Q: The target is a glycoside hydrolase family 19 protein from Dysgonomonas, with this sequence: MQISNEQLKRIYPYSIQANRDKYLPFINQYAQAYKVNTYEAICAFLAQIGHESGQLKYVEELATGKAYEGRRALGNTFKGDGVRYKGRGLIQITGRANYTLLSKDLGIDFVANPQLLIEPQNAVLSAFWYWNKHNLNKYATLKEEDFKTITRKINGGLNGYSDRVNIWNKAKEVLK

The starting binder, a nanobody numbered sequentially along its chain, is: EVQLVESGGGLVQAGGSLRLSCVASGIDLSISLLAWYRQPPGNERDWVATIIFDDIIYADSVKGRFTVSRDNAKNTLYLQMNSLEPEDTATYYCWDIVDKIWGQGTLVTVSS

Backbone model:
């Protein structure tokens, strides 16, 4: 499945064209490579990254990351890790533990060079990596309860759920 | 079934060159995410290069000496190794990042 720029604009009406031009080619390429290429899977994926990135507006969180200092669940056990490994990419990869797993799986040293995650190719790649790592296609069934499960696995809860559902409904309408 | 088969390893003198091949079956390399790794004797696997479509990222230890290329018609990934040093001695593997499939490896020995 290939998504057009006009389709993506209808799914992400708050996105600007410069950002759609930047990320859409990688979305189409990696959706094919990571087998996130069924109607059910790509609709759920676009909903989740749309919410996490502010419809492609953000690939680095605006806060400094100090709130993540010392968070053992994130693996932030060294001084400065919260700042160094703040959320980056379209799905907001956060914490030394996730940066380490991402680096190991992809062979790119994001632990030493965390800023590489904001480059457009890597910002998209890390989102598909996360989706694949957590087997989220399993829950891409068009059932709302499964969409809640995806949301919990990405967010740790249901923060922003109504925005995610709104984007999900747009994707389902546009890509049918 | 997905298979990756490395070849082209052998014995080479320090300063020499060697080209490794990774032939894929069951996957289309033009849309695959791949990496080269190497395992020195008695050590863990070390990352060498990552191939993400048209972009290639190299480890600092091989940058400028090793070059990755791809022949989509032959479904083959290449690793051209120049200016070889004894510390490049290792078994070299290609790896499919998405499906997490390793090749069997090809041994490169660089003599002083």
């Amino acid at each position: 499945m290939q998504i057009s720029n006009e389709q993506l604009k209808r799914i992400y009406p708050y996105s600007i064209q410069a950002n759609r031009d930047k990320y859409l080619p990688f979305i189409n390429q990696y959706a094919q490579a990571y087998k996130v290429n069924t109607y059910e899977a790509i609709c759920a994926f676009l909903a989740q990254i749309g919410h996490e990135s502010g419809q492609l507006k953000y690939v680095e969180e605006l806060a400094t990351g100090k709130a993540y200092e010392g968070r053992r669940a994130l693996g932030n056990t060294f001084k400065g890790d919260g700042v160094r490994y703040k959320g980056r990419g379209l799905i907001q990869i956060t914490g030394r533990a996730n940066y380490t797993l991402l680096s190991k799986d992809l062979g790119i040293d994001f632990v030493a060079n965390p800023q590489l995650l904001i480059e457009p190719q890597n910002a998209v790649l890390s989102a598909f990596w996360y989706w694949n790592k957590h087997n989220l296609n399993k829950y891409a069934t068009l059932k709302e309860e499964d969409f809640k499960t995806i949301t919990r696995k990405i967010n740790g809860g249901l923060n922003g759920y109504s925005d995610r559902v709104n984007i999900w409904n747009k994707a389902k309408e546009v890509l049918k | 079934e997905v298979q990756l088969v490395e070849s082209g390893g052998g014995l080479v003198q320090a300063g020499g060159s060697l080209r490794l091949s990774c032939v894929a079956s069951g996957i289309d390399l033009s849309i695959s995410l791949l990496a080269w790794y190497r395992q020195p004797p008695g050590n863990e696997r070390d990352w060498v290069a990552t191939i993400i479509f048209d972009d290639i990222i190299y480890a600092d230890s091989v940058k400028g000496r090793f070059t990755v290329s791809r022949d989509n018609a032959k479904n083959t990934l290449y690793l051209q190794m120049n200016s070889l040093e004894p510390e490049d001695t290792a078994t070299y593997y290609c790896w499919d990042i998405v499906d997490k499939i390793w090749g069997q490896g090809t041994l490169v020995t660089v003599s002083s």

A: Every structure and every mutation's effect described here is computed rather than measured.

Q: What does tryptophan in place of the binder's Asp99, in CDR3, do?

A: It is predicted to weaken binding, so the starting design remains the parent, the best so far. Asp99 forms a salt bridge with the target's Lys35, which a bulky, neutral tryptophan cannot make. That loss is a likely cause, though the mutant cannot be placed reliably on the target.

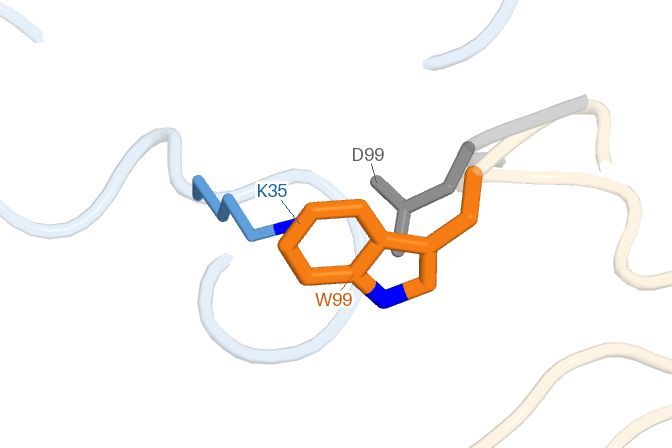
Tryptophan in place of Asp99, overlaid on the parent's pose near target Lys35, with the old side chain gray, the new one orange and target residues blue. Dashes in these pictures mark polar contacts in a single prediction; the discussion ignores those that don't recur across predictions.

Q: What about serine in place of Thr50 and arginine in place of Ile52 in CDR2, with leucine in place of Ile97 and glycine in place of Lys100 in CDR3?

A: The calculation disfavors this design, and the parent stays. In the parent, Thr50 hydrogen-bonds to the backbone of target Leu106, Ile52 rests against target Tyr30, and the other two only graze the surface. The mutant's pose is uncertain, and no single mutation can be blamed.

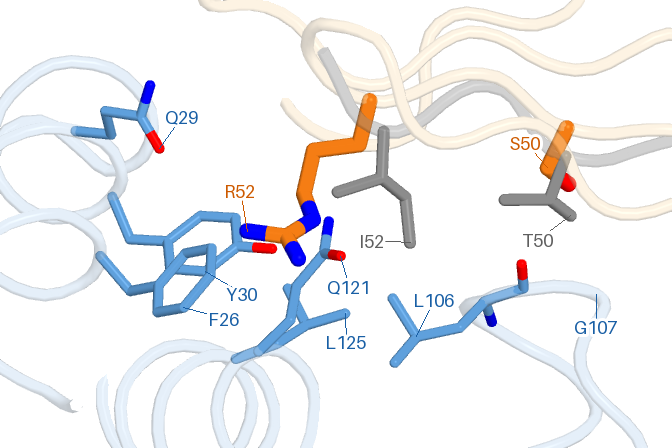
Arginine in place of Ile52 and serine in place of Thr50, overlaid on the parent's pose near target Tyr30 and Leu106.

Q: And asparagine in place of Ile57, in CDR2?

A: Predicted binding is much stronger, and this becomes the parent. Ile57 lies against Ile108 in a target loop, whereas asparagine only brushes that residue and Gly107. Elsewhere, binder Thr50 and Ile52 gain packing with target Leu106 and Leu125 respectively, and Lys100 gains a hydrogen bond to target Asn132, while Trp95 loses its packing with target Asp105. The benefit may come from this wider resettling.

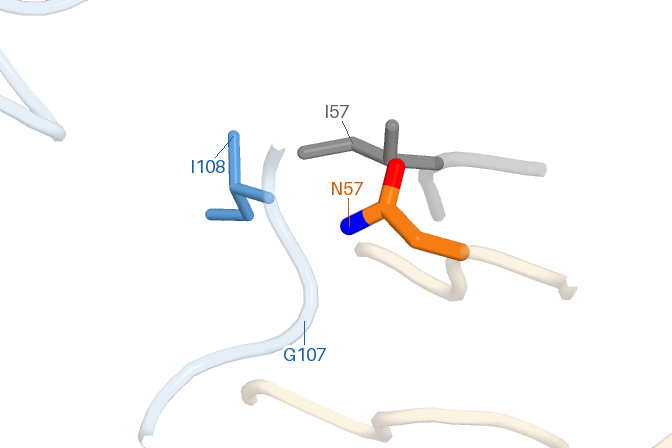
Asparagine in place of Ile57, beside target Gly107 and Ile108.

Q: How does asparagine in place of nearby Asp55 fare?

A: It is predicted to boost binding greatly and is carried forward. Asp55 hydrogen-bonds to target Gln121, while asparagine makes only faint contact with target Ile108, so the contacts do not explain the gain. One possibility is that a neutral amide sheds water more easily than a charged carboxylate.

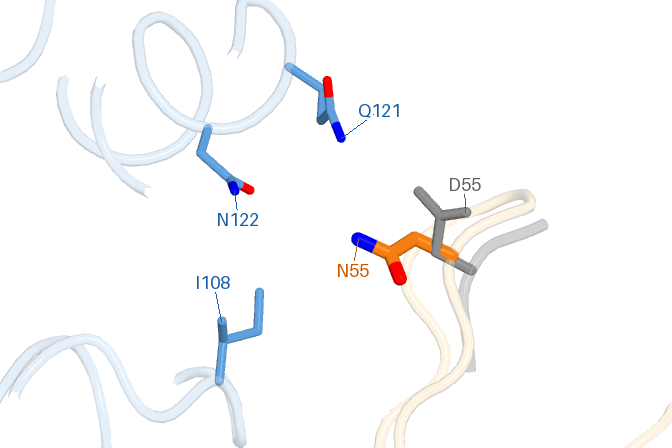
Asparagine in place of Asp55, with target Ile108, Gln121 and Asn122.

Q: Suppose the binder has leucine in place of Ile31 in CDR1, glycine in place of Asn57, leucine in place of Ile97 and isoleucine in place of Asp99?

A: That design is predicted to bind far more weakly and is dropped. Leu31 preserves the packing against target Gln32, Leu97 settles against target Leu106, and Gly57 just skims target Gly107. Ile99 gives up the salt bridge to target Lys35, a plausible cause, although four simultaneous mutations leave that open.

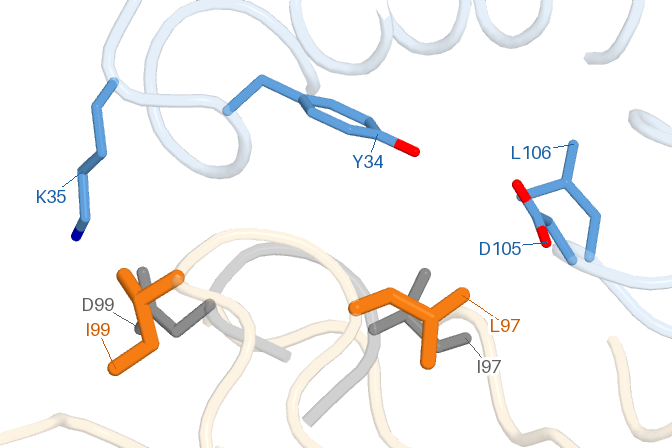
Leucine in place of Ile97 and isoleucine in place of Asp99, near target Lys35 and Leu106.

Q: What happens with isoleucine in place of Leu33, in CDR1?

A: Predicted binding is about the same, so the parent stands. Leucine contacts Tyr34 on a target helix, and isoleucine also reaches the target's Tyr30 and Ala33. Touching more residues with an equally large hydrophobic side chain brings no clear advantage here.

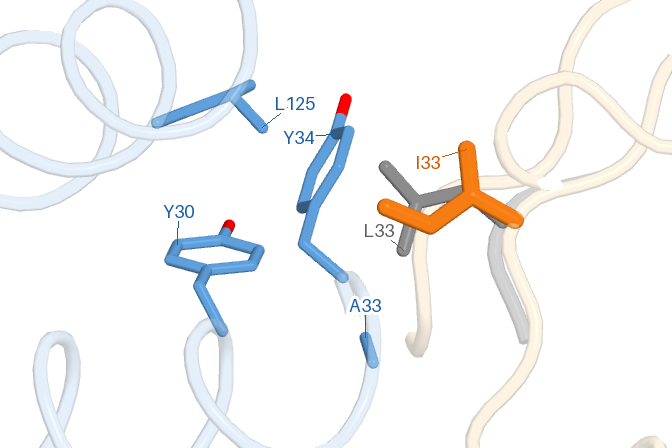
Isoleucine in place of Leu33, with target Tyr30, Ala33 and Tyr34.

Q: What if isoleucine in place of Leu33 comes with alanine in place of Ser32 and methionine in place of Leu34 in CDR1, plus threonine in place of Ile56 in CDR2?

A: The combination is predicted to strengthen binding, and all four mutations enter the parent. Ile33 sits against target Ala33 and Tyr34, while the other three positions have no lasting target contact before or after. Binder Asn55 gains a hydrogen bond to target Gln121. Since Ile33 alone makes little difference, the others may help by shaping the loops.

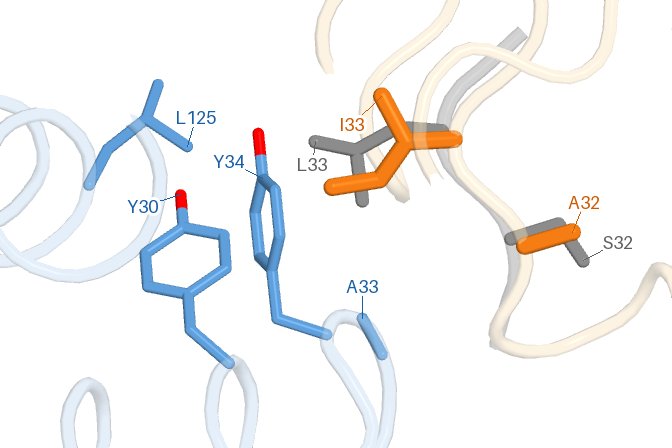
Isoleucine in place of Leu33 and alanine in place of Ser32, near target Ala33 and Tyr34.

Q: What does tyrosine in place of the binder's Ile52 do?

A: It is predicted to diminish binding and is not kept. Isoleucine nestles against target Tyr30 and Leu106; tyrosine retains Tyr30 but trades Leu106 for Leu125. Binder Thr50 loses its hydrogen bond to the Leu106 backbone, although binder Asn57 picks one up. The larger ring may be nudging CDR2 out of position.

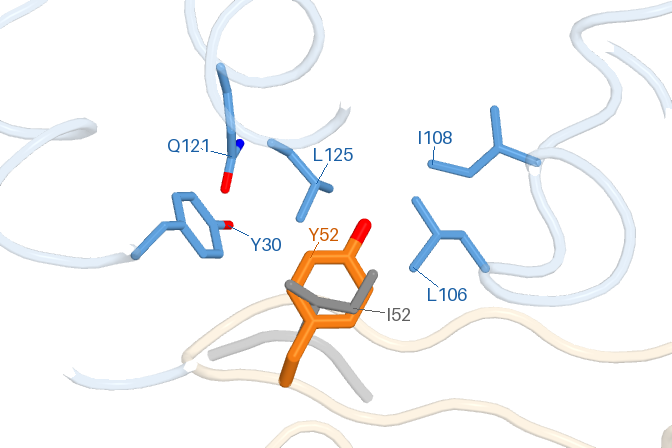
Tyrosine in place of Ile52, among target Tyr30, Leu106 and Leu125.

Q: How about a binder with serine in place of Ala32, leucine in place of Ile33, leucine in place of Met34 and lysine in place of Thr56?

A: Predicted binding is weaker, so the parent is unchanged. With CDR1 back to its starting sequence, Leu33 keeps target Tyr34 but loses target Ala33, and binder Thr50 loses its hydrogen bond to target Leu106. The other mutated positions still make no stable contact, and the reversions cannot be separated from the new lysine.

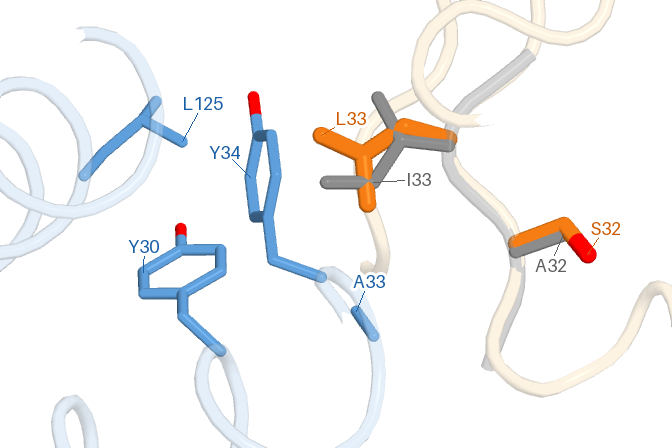
Leucine in place of Ile33 and serine in place of Ala32, near target Ala33 and Tyr34.

Q: And asparagine in place of Thr50, in CDR2?

A: The calculation strongly disfavors it, and threonine stays. Both residues hydrogen-bond to the backbone of target Leu106, but only threonine also packs against that residue. Binder Ile52 loses its packing with target Tyr30 and Leu106 as well. The hydrogen bond alone seems insufficient, perhaps because threonine's methyl group supports this hydrophobic cluster.

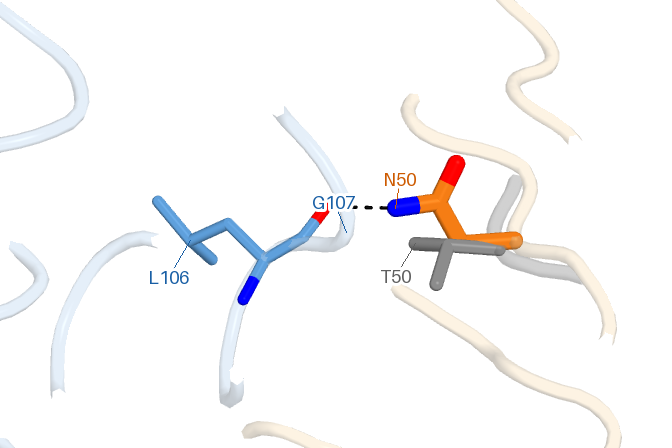
Asparagine in place of Thr50, beside target Leu106 and Gly107.

Q: What about asparagine in place of Asp99, in CDR3?

A: This design is predicted to bind much more weakly and is set aside. The salt bridge to target Lys35 becomes a hydrogen bond. Binder Ile52 also loses its packing with target Leu106, and the backbone of binder Val98 loses a hydrogen bond to target Asn132. Asparagine nearly matches aspartate in shape, which suggests that the charge matters.

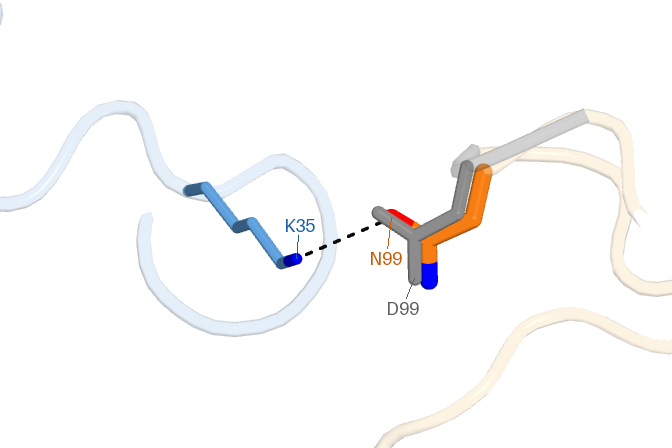
Asparagine in place of Asp99, beside target Lys35.

Q: What if the binder combines asparagine in place of Asp99 with valine in place of Ile31, leucine in place of Phe53 and valine in place of Ile97?

A: Predicted binding is far weaker, and none of these is kept. Val31 only grazes target Gln32, Leu53 holds target Gln29 and Tyr30 but loses Ala33, and Val97 remains marginal. Asn99 scarcely reaches target Lys35. That mutation is strongly disfavored alone, so the cost of the smaller hydrophobic residues is unclear.

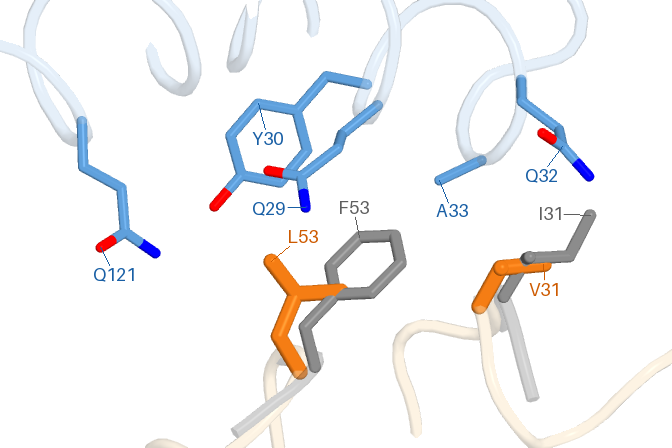
Leucine in place of Phe53 and valine in place of Ile31, with target Gln29, Tyr30, Gln32 and Ala33.

Q: How does arginine in place of Lys100, in CDR3, compare?

A: Predicted binding is essentially unchanged, and the parent keeps lysine. Both long, positive side chains hydrogen-bond to target Asn132, which may explain the tolerance. Binder Ile52 loses its packing with target Tyr30, and Asn55 its hydrogen bond to target Gln121, at no evident net cost.

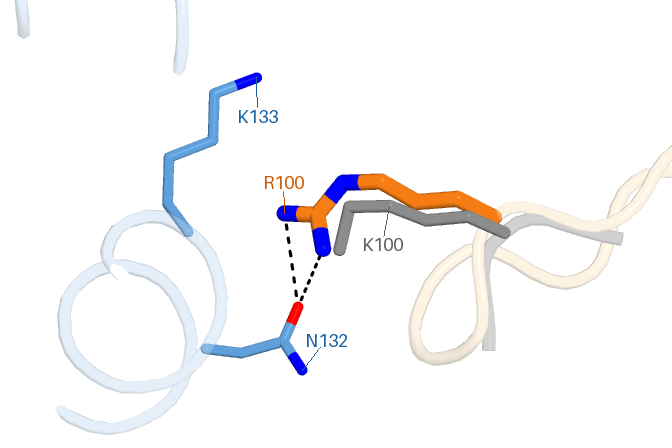
Arginine in place of Lys100, near target Asn132 and Lys133.

Q: And serine in place of the binder's Asp99?

A: It is predicted to weaken binding sharply, so aspartate remains. Short, neutral serine makes no persistent contact to replace the salt bridge with target Lys35, again pointing to a need for negative charge.

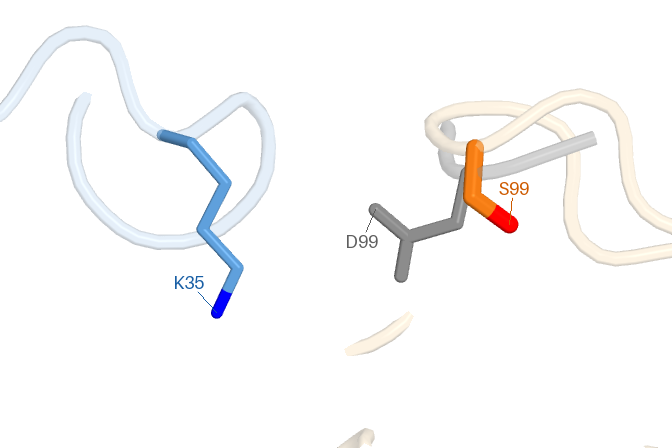
Serine in place of Asp99, near target Lys35.

Q: What does serine in place of Ile52 do in CDR2?

A: It is heavily disfavored by the calculation and is discarded. Where isoleucine fits against target Tyr30 and Leu106, serine just brushes Leu106. The hydrogen bonds from binder Thr50 and Asn55 to the target also disappear. Taken with the tyrosine result, this suggests that the site suits a medium-sized hydrophobic side chain.

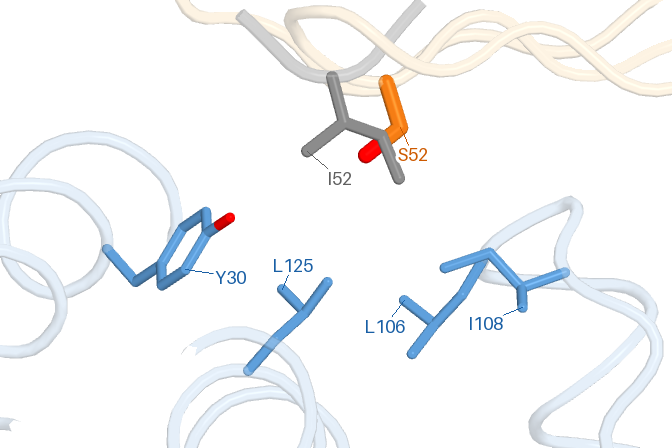
Serine in place of Ile52, among target Tyr30, Leu106, Ile108 and Leu125.

Q: What about tyrosine in place of the binder's Asn57?

A: Predicted binding stays about level, so asparagine is retained. Tyrosine turns a glancing contact with target Ile108 into packing, while binder Ile52 loses its packing with target Leu106, and the two may cancel. Since a large ring is tolerated, bulk alone is unlikely to explain why the original isoleucine is disfavored.

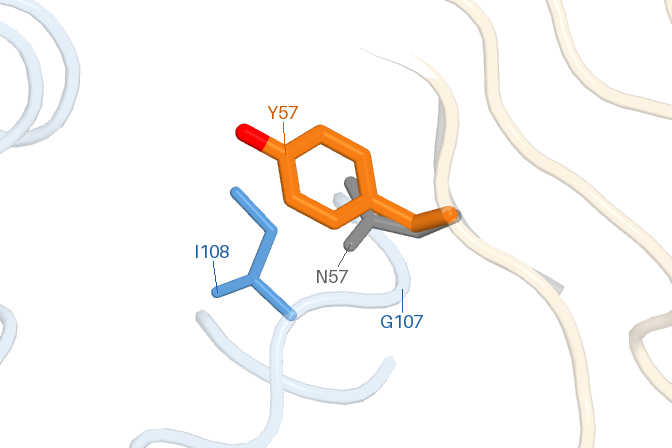
Tyrosine in place of Asn57, beside target Gly107 and Ile108.

Q: Which design comes out best overall?

A: The current parent, which is predicted to bind far more tightly than the start and has a confidently modelled interface. It carries Ala32, Ile33, Met34, Asn55, Thr56 and Asn57: EVQLVESGGGLVQAGGSLRLSCVASGIDLSIAIMAWYRQPPGNERDWVATIIFDNTNYADSVKGRFTVSRDNAKNTLYLQMNSLEPEDTATYYCWDIVDKIWGQGTLVTVSS

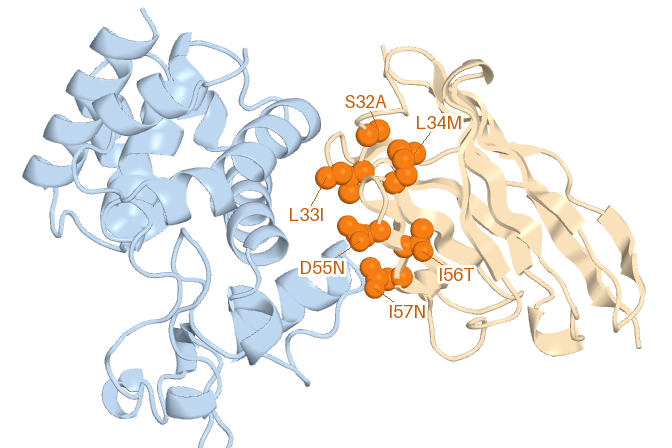
The final complex, with the target pale blue, the binder pale orange and side chains that differ from the start as orange spheres.

Q: What does this target want from a binder?

A: The predictions favor hydrophobic packing against the target's helical stretch from Gln29 to Tyr34, supplied by binder Ile31, Ile33, Ile52, Phe53 and Val98. They also favor a compact threonine at binder position 50, which both packs and hydrogen-bonds at target Leu106, and a negative charge at 99 opposite target Lys35. On the binder, asparagine is preferred to aspartate at 55 and to isoleucine at 57, where tyrosine also serves. Either lysine or arginine at 100 can meet target Asn132.

The calculations argue against removing the charge at 99, putting asparagine at 50, or giving 52 a small polar or large aromatic side chain.